Fitting a minibinder to the strands and loops of a B3 domain

The target, a TF-B3 domain-containing protein from Solanoideae, poses a problem of mixed chemistry. Its site has beta strands bearing serines, an asparagine, a valine and a tryptophan, with acidic groups nearby and a loop that presents a leucine and a phenylalanine. A binder has to cover the nonpolar groups while replacing the hydrogen bonds that the polar ones would otherwise make with water.

Target sequence: MDKESTTTYQQAKAFKSKNPFIIAFMQPSYVSAPFNLSIASKFARKYFLENDGNLVLRVPGSGSWSVKCTIGTANAKVGSGWKAFVFENKLKVGDVCVFEVLKGQLFVDVIIFRAAGNTLVHDIDIVDVGNH

Starting minibinder, 71 residues: DISDLSNKEAFSMAIRIFARLGGRRFSEEKVRVLEAVYRSRNRLLAFLQYIESLPPERREEFRRVYRELRQ

Backbone model:
Amino acid sequence: MDKESTTTYQQAKAFKSKNPFIIAFMQPSYVSAPFNLSIASKFARKYFLENDGNLVLRVPGSGSWSVKCTIGTANAKVGSGWKAFVFENKLKVGDVCVFEVLKGQLFVDVIIFRAAGNTLVHDIDIVDVGNH
Amino acid sequence: DISDLSNKEAFSMAIRIFARLGGRRFSEEKVRVLEAVYRSRNRLLAFLQYIESLPPERREEFRRVYRELRQ
């Protein structure tokens, strides 16, 4: 069990906004092939259909990406453009994304809560815990 | 021509053209253009005005991509 994933989940669950939002937990199929993000269809129908499902995802302070949402009967899928978003934002399994629909603006803001526990042993800085 | 697009269609087309020409990540400049277009009463006109401000070779790139995306 990854302790940072539990903390990341708690941080995301504490997110509050007057804007509509949805929380997505990054699963293997979202952040590796086939790179298909699944969103609850009711939410997508209500907020993502403007402009034929063409969305602009913004990571505040970082950048903006165009993606395409297609809405089916059971679920909605963000596919086209999502792979680029994953690679450029270095999304990994265990990260949590909050998608916040900004009223009166063109953006869907993405707030990324990162699971620090995705670090490989060779990438971990060893803290010297020398003498007290 | 793109003179017959509704505001929703015009904005969607602007996003698709930017994505086709420069990829899925939008520069701050493209975002500012898209914001201005989004807020305009006539989005098609706003986007056309932006295209007219570009160097001729860039204008032709936009026209070519528009034709491809429109059919």

At the start, the binder's first helix lays Phe11, Ser12 and Ile15 against target Asn51, Asn54 and Leu106. The loop that follows runs Arg24, Arg25 and Phe26 along the target strand from Ser62 to Ser66. The second helix brings Val31, Glu35 and Tyr38 to the target loop around Leu106 and Phe107.

Every structure and every effect on binding described here is computed, with nothing measured. Each mutant is made from the parent, meaning the best design so far, and is compared with it. Its swaps are carried forward only if it ranks better.

1. Swapping glutamate 35 to proline makes predicted affinity fall sharply. In the parent, Glu35 lies in the second helix and rests against target Leu106 and Phe107, whereas the mutant cannot be placed on the target with confidence. Proline lacks the amide hydrogen that a helix needs, so it probably distorts this part of the binder as well as removing the glutamate's contacts.

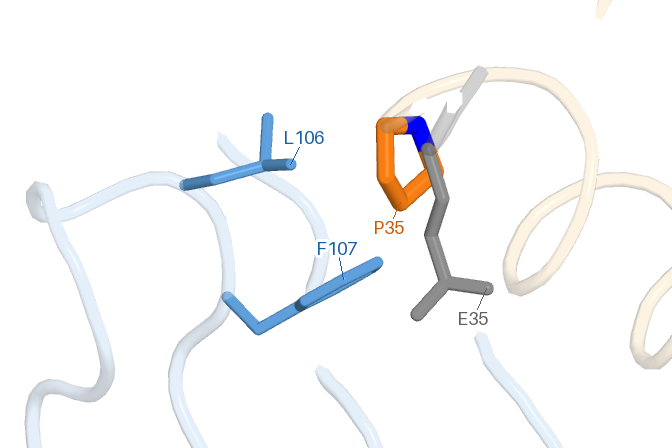
Glutamate 35 to proline beside target Leu106 and Phe107, with the old side chain in gray, the new one in orange and target residues in blue. Only one of the repeated predictions is pictured each time, with dashes for its possible hydrogen bonds; the text counts only contacts that most of the models share.

2. With arginine 25 to phenylalanine and phenylalanine 26 to leucine, the mutant ranks far worse. The parent's Arg25 forms a salt bridge with target Glu88, hydrogen bonds to the backbone of Ser62 and lies against Trp65. Its neighbor Phe26 covers target Val56 and Ser66 and pairs its backbone with that of Ser64. No reliable complex emerges for the mutant. Phenylalanine cannot supply arginine's polar contacts, a plausible cause, although the two swaps are not separated here.

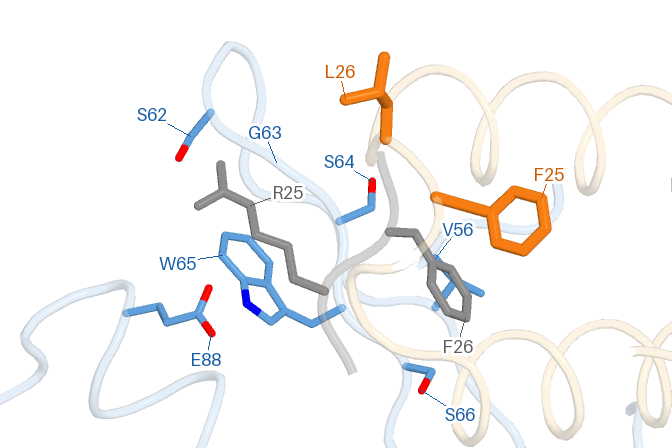
Arginine 25 to phenylalanine and phenylalanine 26 to leucine, laid onto the parent's pose, with target Val56, Ser62 to Ser66 and Glu88.

3. Arginine 25 to glycine, on its own, brings a large fall in predicted affinity. The side chain that reached target Ser62, Trp65 and Glu88 is gone, and the binder's placement becomes uncertain. A change at this one position is therefore enough to upset the modelled interface, perhaps helped by the flexibility that glycine adds to a loop.

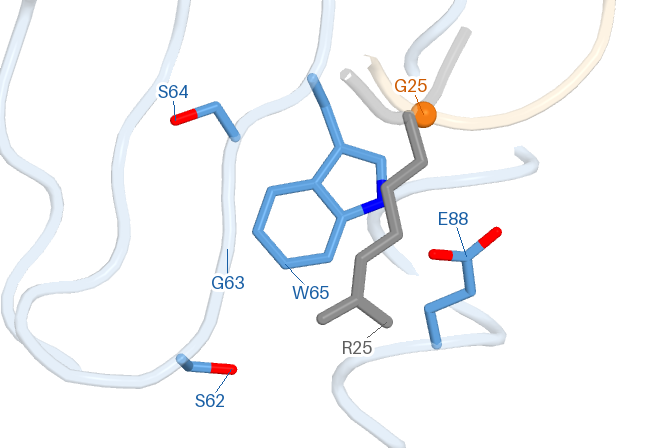
Arginine 25 to glycine, with target Ser62, Trp65 and Glu88.

4. The mutant combining arginine 25 to isoleucine with phenylalanine 26 to threonine ranks far below the parent. Where the old pair lay along the target strand and reached Glu88, the new pair yields no dependable arrangement. Isoleucine is nonpolar like the stem of arginine but lacks its charged tip, and threonine offers target Val56 much less surface than a phenyl ring. Losing Arg25 could be sufficient, so the threonine's share is unknown.

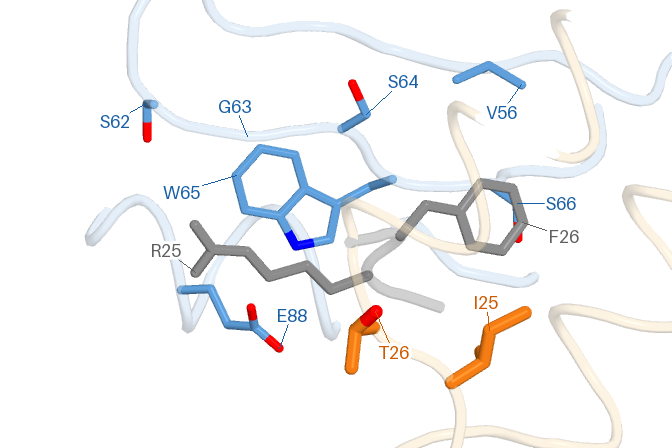
Arginine 25 to isoleucine and phenylalanine 26 to threonine, laid onto the parent's pose, with target Val56, Ser62 to Ser66 and Glu88.

5. Changing glutamate 35 to glycine lowers predicted affinity. Glu35 leans on target Leu106 and Phe107, while Gly35 only grazes Leu106. Even a charged residue has methylene groups that can cover a nonpolar patch, and their loss may explain the fall, along with glycine's low helix propensity. The penalty is smaller than with proline.

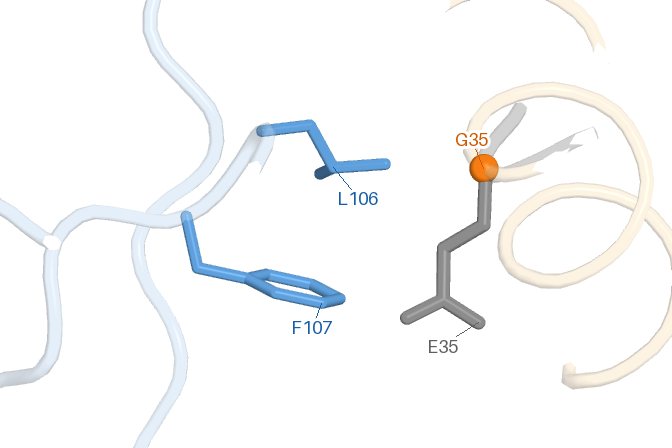
Glutamate 35 to glycine, with target Leu106 and Phe107.

6. Arginine 16 to phenylalanine together with alanine 19 to lysine ranks worse. Both positions sit in the first helix at the fringe of the interface, where Arg16 brushes target Asn54 and Ala19 just reaches target Ser66. The mutant's position is too uncertain to assign new contacts. An aromatic ring or a long lysine may fit poorly beside these small polar groups, but neither swap can be singled out.

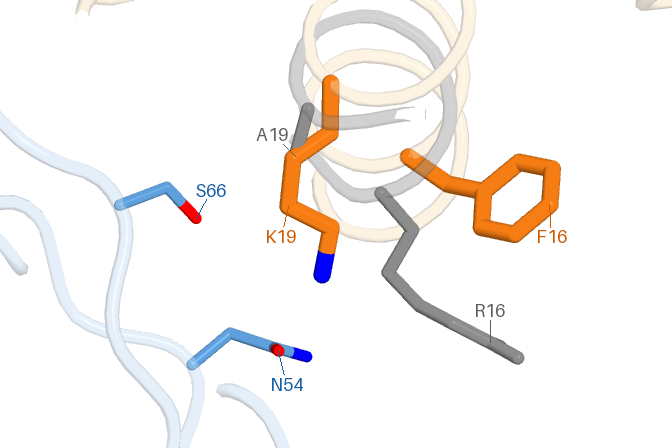
Arginine 16 to phenylalanine and alanine 19 to lysine, with target Asn54 and Ser66.

7. When the swap is arginine 16 to glutamine, predicted affinity rises, and this mutant becomes the parent. Gln16 makes only glancing contact with target Asn54, as the arginine did, and elsewhere binder Tyr38 loses its hydrogen bond to target Glu50. These contacts do not explain the gain. A shorter, neutral, polar side chain may simply suit this edge of the site.

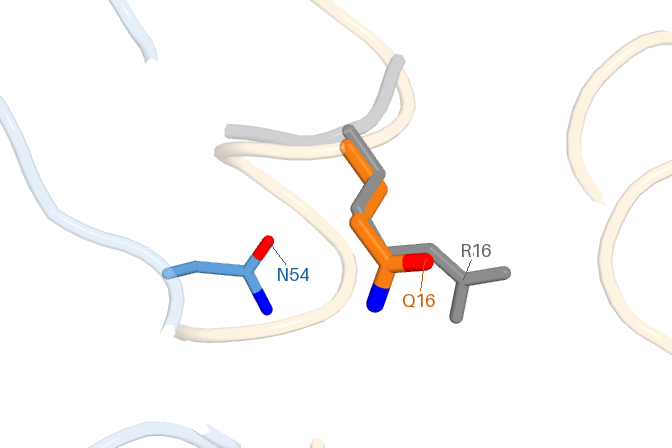
Arginine 16 to glutamine, with target Asn54.

8. Tyrosine 38 to glutamine ranks far worse than the new parent. Tyr38, in the second helix, lies across target Gly104, Gln105 and Leu106 and hydrogen bonds to the backbone of Gln105. Gln38 meets target Phe107 instead. Binder Phe11 and Leu34 also gain contact with Phe107, and binder Ile15 with target Val56, yet these additions do not compensate. The broad ring and its hydroxyl seem to fit the target loop in a way that a flexible amide cannot.

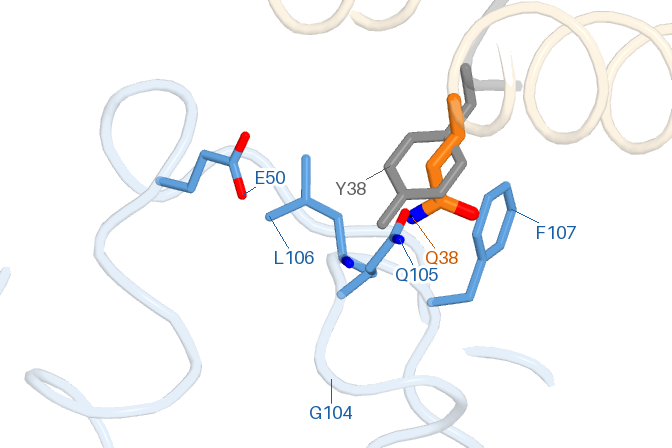
Tyrosine 38 to glutamine, with target Glu50 and Gly104 to Phe107.

9. Pairing phenylalanine 11 to tyrosine with serine 12 to aspartate causes a steep fall in predicted affinity. Tyr11 keeps the old ring's contacts with target Asn51 and Leu106. Ser12 hydrogen bonds to target Asp52 and Asn54, whereas Asp12 keeps the Asn54 bond, touches Asn51 and puts a negative charge close to Asp52. Repulsion between the carboxylates is the likeliest reason, though a cost from the tyrosine hydroxyl cannot be excluded.

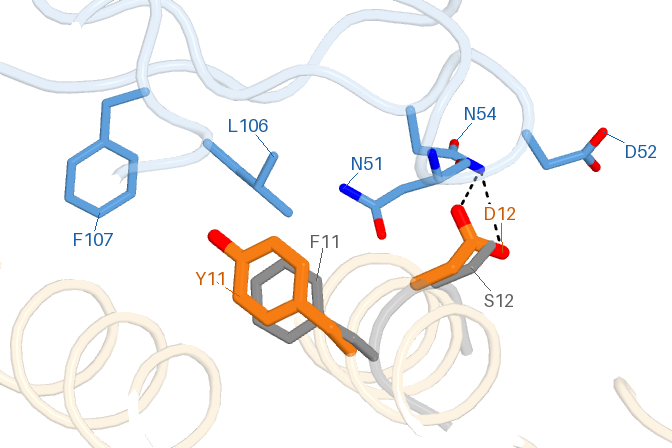
Phenylalanine 11 to tyrosine and serine 12 to aspartate, with target Asn51, Asp52, Asn54, Leu106 and Phe107.

10. A mutant carrying isoleucine 15 to phenylalanine and phenylalanine 26 to glutamine ranks far worse. In the parent, Ile15 sits against target Asn54 and Phe26 covers target Val56 and Ser66, but the mutant has no well-defined place on the target. The larger ring at 15 may crowd the strand, and the amide at 26 may be a poor partner for valine. Either or both could be responsible.

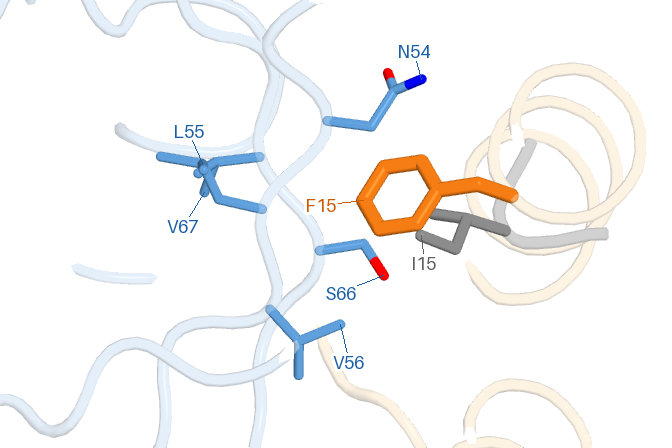
Isoleucine 15 to phenylalanine, with target Asn54, Leu55, Val56, Ser66 and Val67.

11. Isoleucine 15 to methionine alone sends predicted affinity far down. Met15 keeps the contact with target Asn54 and extends to Leu55 and Val56, so lost contact is no explanation. One possibility is that the space between the first helix and the target strand suits a compact, branched side chain. Touching more of the target does not necessarily improve a design.

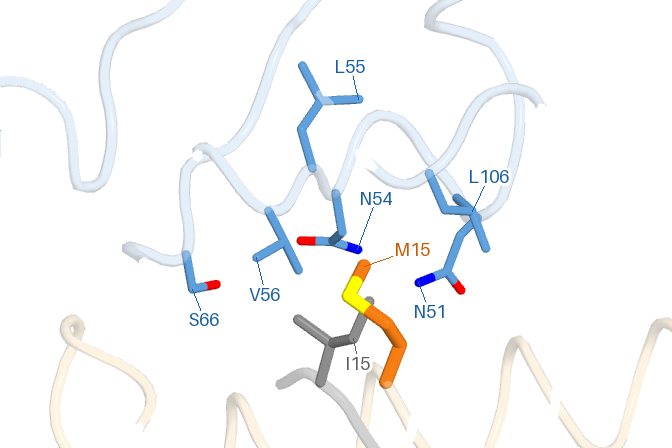
Isoleucine 15 to methionine, with target Asn51, Asn54, Leu55, Val56, Ser66 and Leu106.

12. Serine 12 to histidine plus arginine 25 to methionine ranks far below the parent. The swaps remove the hydroxyl that bonds to target Asp52 and Asn54 and the guanidinium that pairs with target Glu88, and no trustworthy complex results. Methionine resembles arginine's long stem, but it cannot form a salt bridge. That fits the earlier losses at position 25 and leaves the histidine's effect unresolved.

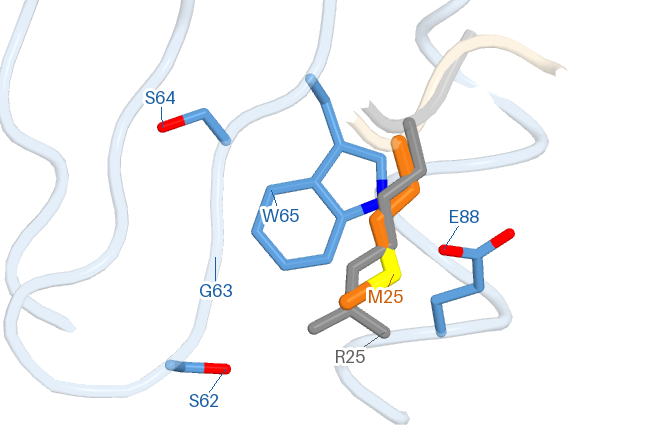
Arginine 25 to methionine, with target Ser62, Trp65 and Glu88.

13. After arginine 25 to leucine and glutamate 35 to leucine, predicted affinity falls a long way. In this parent Glu35 rests on target Phe107, which leucine might in principle suit. Leu25, however, cannot reproduce the arginine's bonds to target Ser62 and Glu88, and the mutant's docking is unresolved. The missing arginine probably masks whatever leucine does at 35.

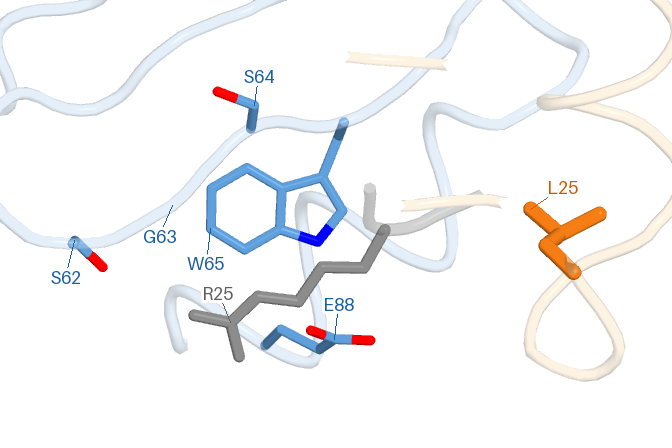
Arginine 25 to leucine, laid onto the parent's pose, with target Ser62, Trp65 and Glu88.

14. Arginine 24 to proline ranks better and is carried forward with Gln16. Arg24 hydrogen bonds to target Ser66 and Ser80 and lies against those residues, Gly81 and Ala84. Pro24 retains just the Gly81 contact and the main-chain hydrogen bond with Ser66, which proline can still accept through its carbonyl. Since contacts are lost, the benefit may be conformational: the ring could hold the binder's loop in a shape that pairs with the target strand.

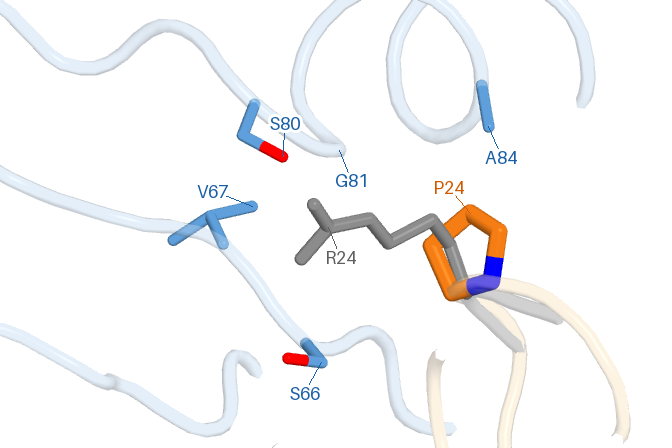
Arginine 24 to proline, with target Ser66, Val67, Ser80, Gly81 and Ala84.

15. Swapping valine 31 to tyrosine and leucine 34 to tyrosine sharply lowers predicted affinity. From the second helix, Val31 contacts target Phe107 and Leu34 lightly touches target Leu106. With both tyrosines present, the binder finds no convincing position. The rings may be too bulky for the gap between helix and target loop, though their separate effects are unknown.

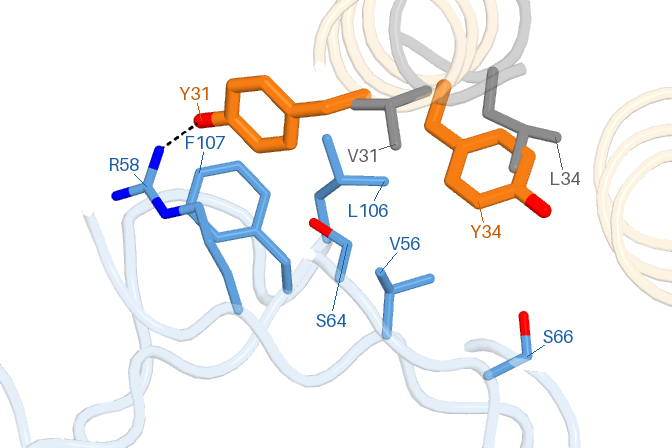
Valine 31 to tyrosine and leucine 34 to tyrosine, with target Val56, Arg58, Ser64, Ser66, Leu106 and Phe107.

16. With alanine 19 to serine and arginine 63 to glutamate, predicted affinity rises, and both swaps join the parent. Ser19 only skims target Ser66, as alanine did. Binder position 63, in the fourth helix, has no lasting contact with the target before or after. A small hydroxyl may suit the polar surface near 19, or the charge reversal may act on the binder itself, but the contacts do not show which swap helps or why.

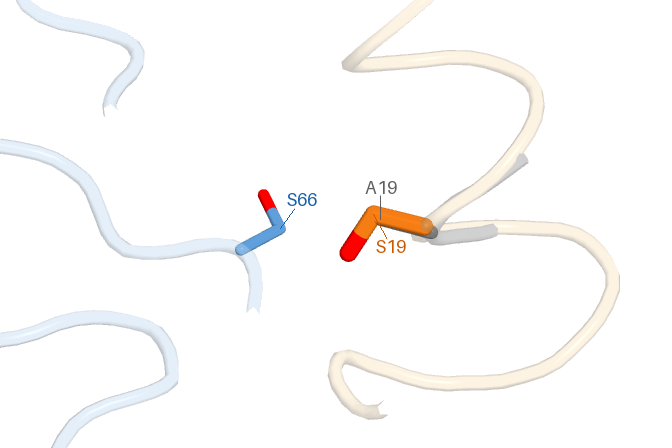
Alanine 19 to serine, with target Ser66.

17. Leucine 34 to phenylalanine gives a mutant that ranks far worse. Leu34 has only marginal contact with target Leu106, yet replacing it leaves the whole complex uncertain. Taken with the double tyrosine mutant, this suggests that an aromatic ring does not fit at 34, either against the target or within the binder's own helical packing.

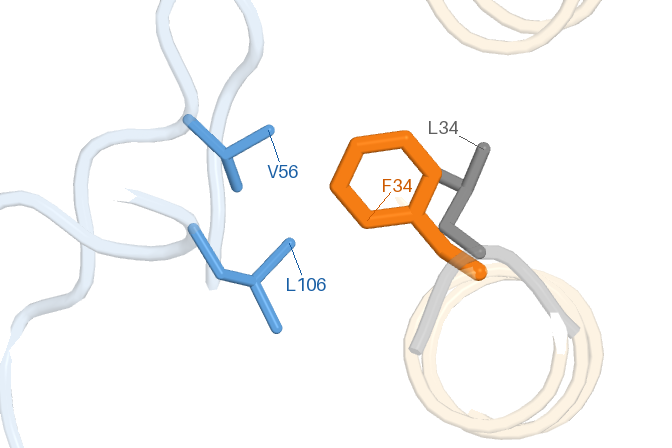
Leucine 34 to phenylalanine, with target Val56 and Leu106.

18. On changing isoleucine 15 to lysine, predicted affinity falls steeply. The parent's contact with target Asn54 gives way to a complex that cannot be modelled reliably. Lysine is long, like methionine, and adds a charge that would be costly to shield from water. Both features plausibly count against it here.

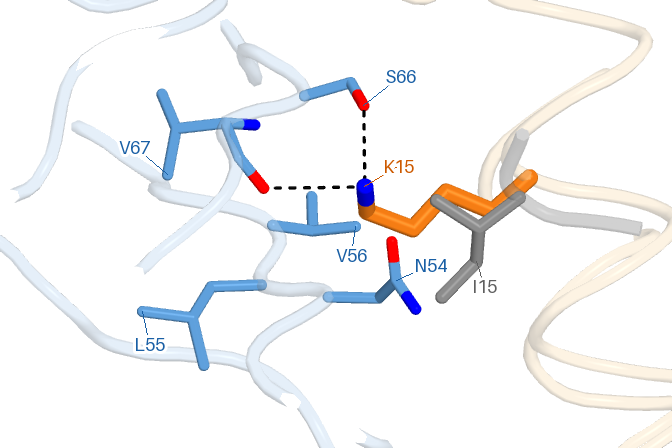
Isoleucine 15 to lysine, with target Asn54, Leu55, Val56, Ser66 and Val67.

19. Isoleucine 15 to valine with phenylalanine 26 to leucine ranks better, and both are kept. Val15 still meets target Asn54. Leu26 preserves the contacts with target Val56 and Ser66 and the backbone bond with Ser64, and now also nestles against Ser64. Binder Pro24 gains a further hydrogen bond from its backbone to target Ser66. Smaller nonpolar side chains may let the binder settle closer to the strands, though neither swap can take the credit alone. Leu26 also appeared in mutant 2, which suggests that the trouble there came from replacing Arg25.

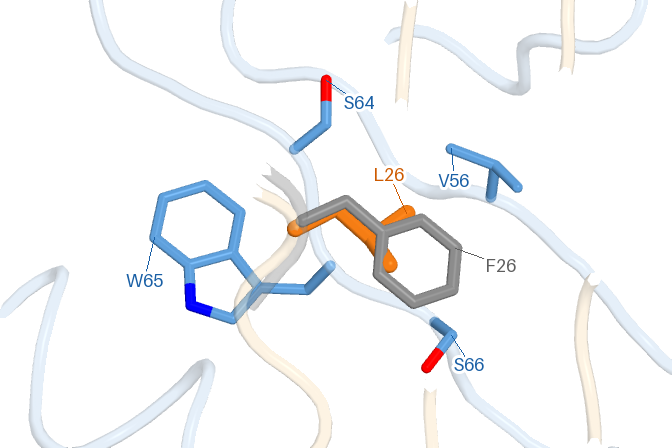
Phenylalanine 26 to leucine, with target Val56, Ser64, Trp65 and Ser66.

Mutant 19 is the best design overall. It carries Val15, Gln16, Ser19, Pro24, Leu26 and Glu63, ranks far better than the start and has a confidently predicted interface. In this complex, binder Gln16 rests against target Asn54, and binder Ser19 hydrogen bonds to target Ser66.

Final sequence: DISDLSNKEAFSMAVQIFSRLGGPRLSEEKVRVLEAVYRSRNRLLAFLQYIESLPPERREEFERVYRELRQ

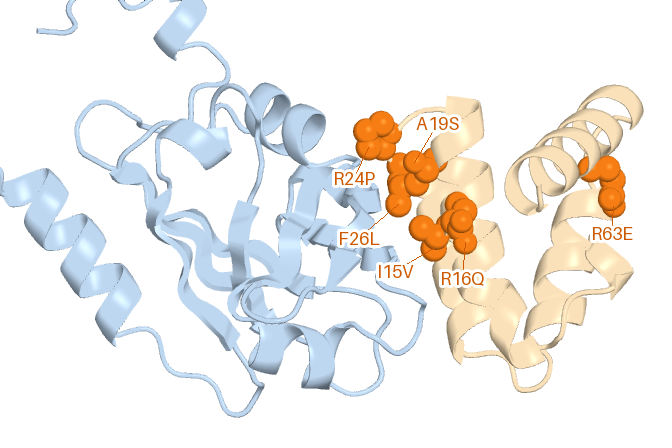
The whole final complex, with the target in pale blue, the binder in pale orange and the side chains that differ from the start as orange spheres.

The predictions favor a binder whose loop pairs its backbone with target Ser64 and Ser66 and presents arginine at 25 to target Ser62, Trp65 and Glu88. Every mutant lacking that arginine ranks far worse. Beside it, proline is preferred to arginine at 24, and a nonpolar residue at 26, leucine in the best design, covers target Val56.

In the first helix, the favored design has phenylalanine at 11 against target Asn51 and Leu106, a small neutral hydrogen bonder at 12, and a compact, branched, nonpolar residue at 15. Neutral polar side chains occupy 16 and 19, although only Gln16 is tested alone. In the second helix, Val31, Glu35 and Tyr38 cover the target loop from Gly104 to Phe107, with leucine retained at 34.

The predictions argue against long side chains at 15, aromatic rings at 34, proline or glycine at 35 and giving up the tyrosine at 38. On the less direct evidence of paired swaps, they also discourage a negative charge at 12, next to target Asp52, and extra bulk at 19 or 31. Overall, they favor modest side chains that fit closely around the paired backbone, with Arg25 and Tyr38 left in place.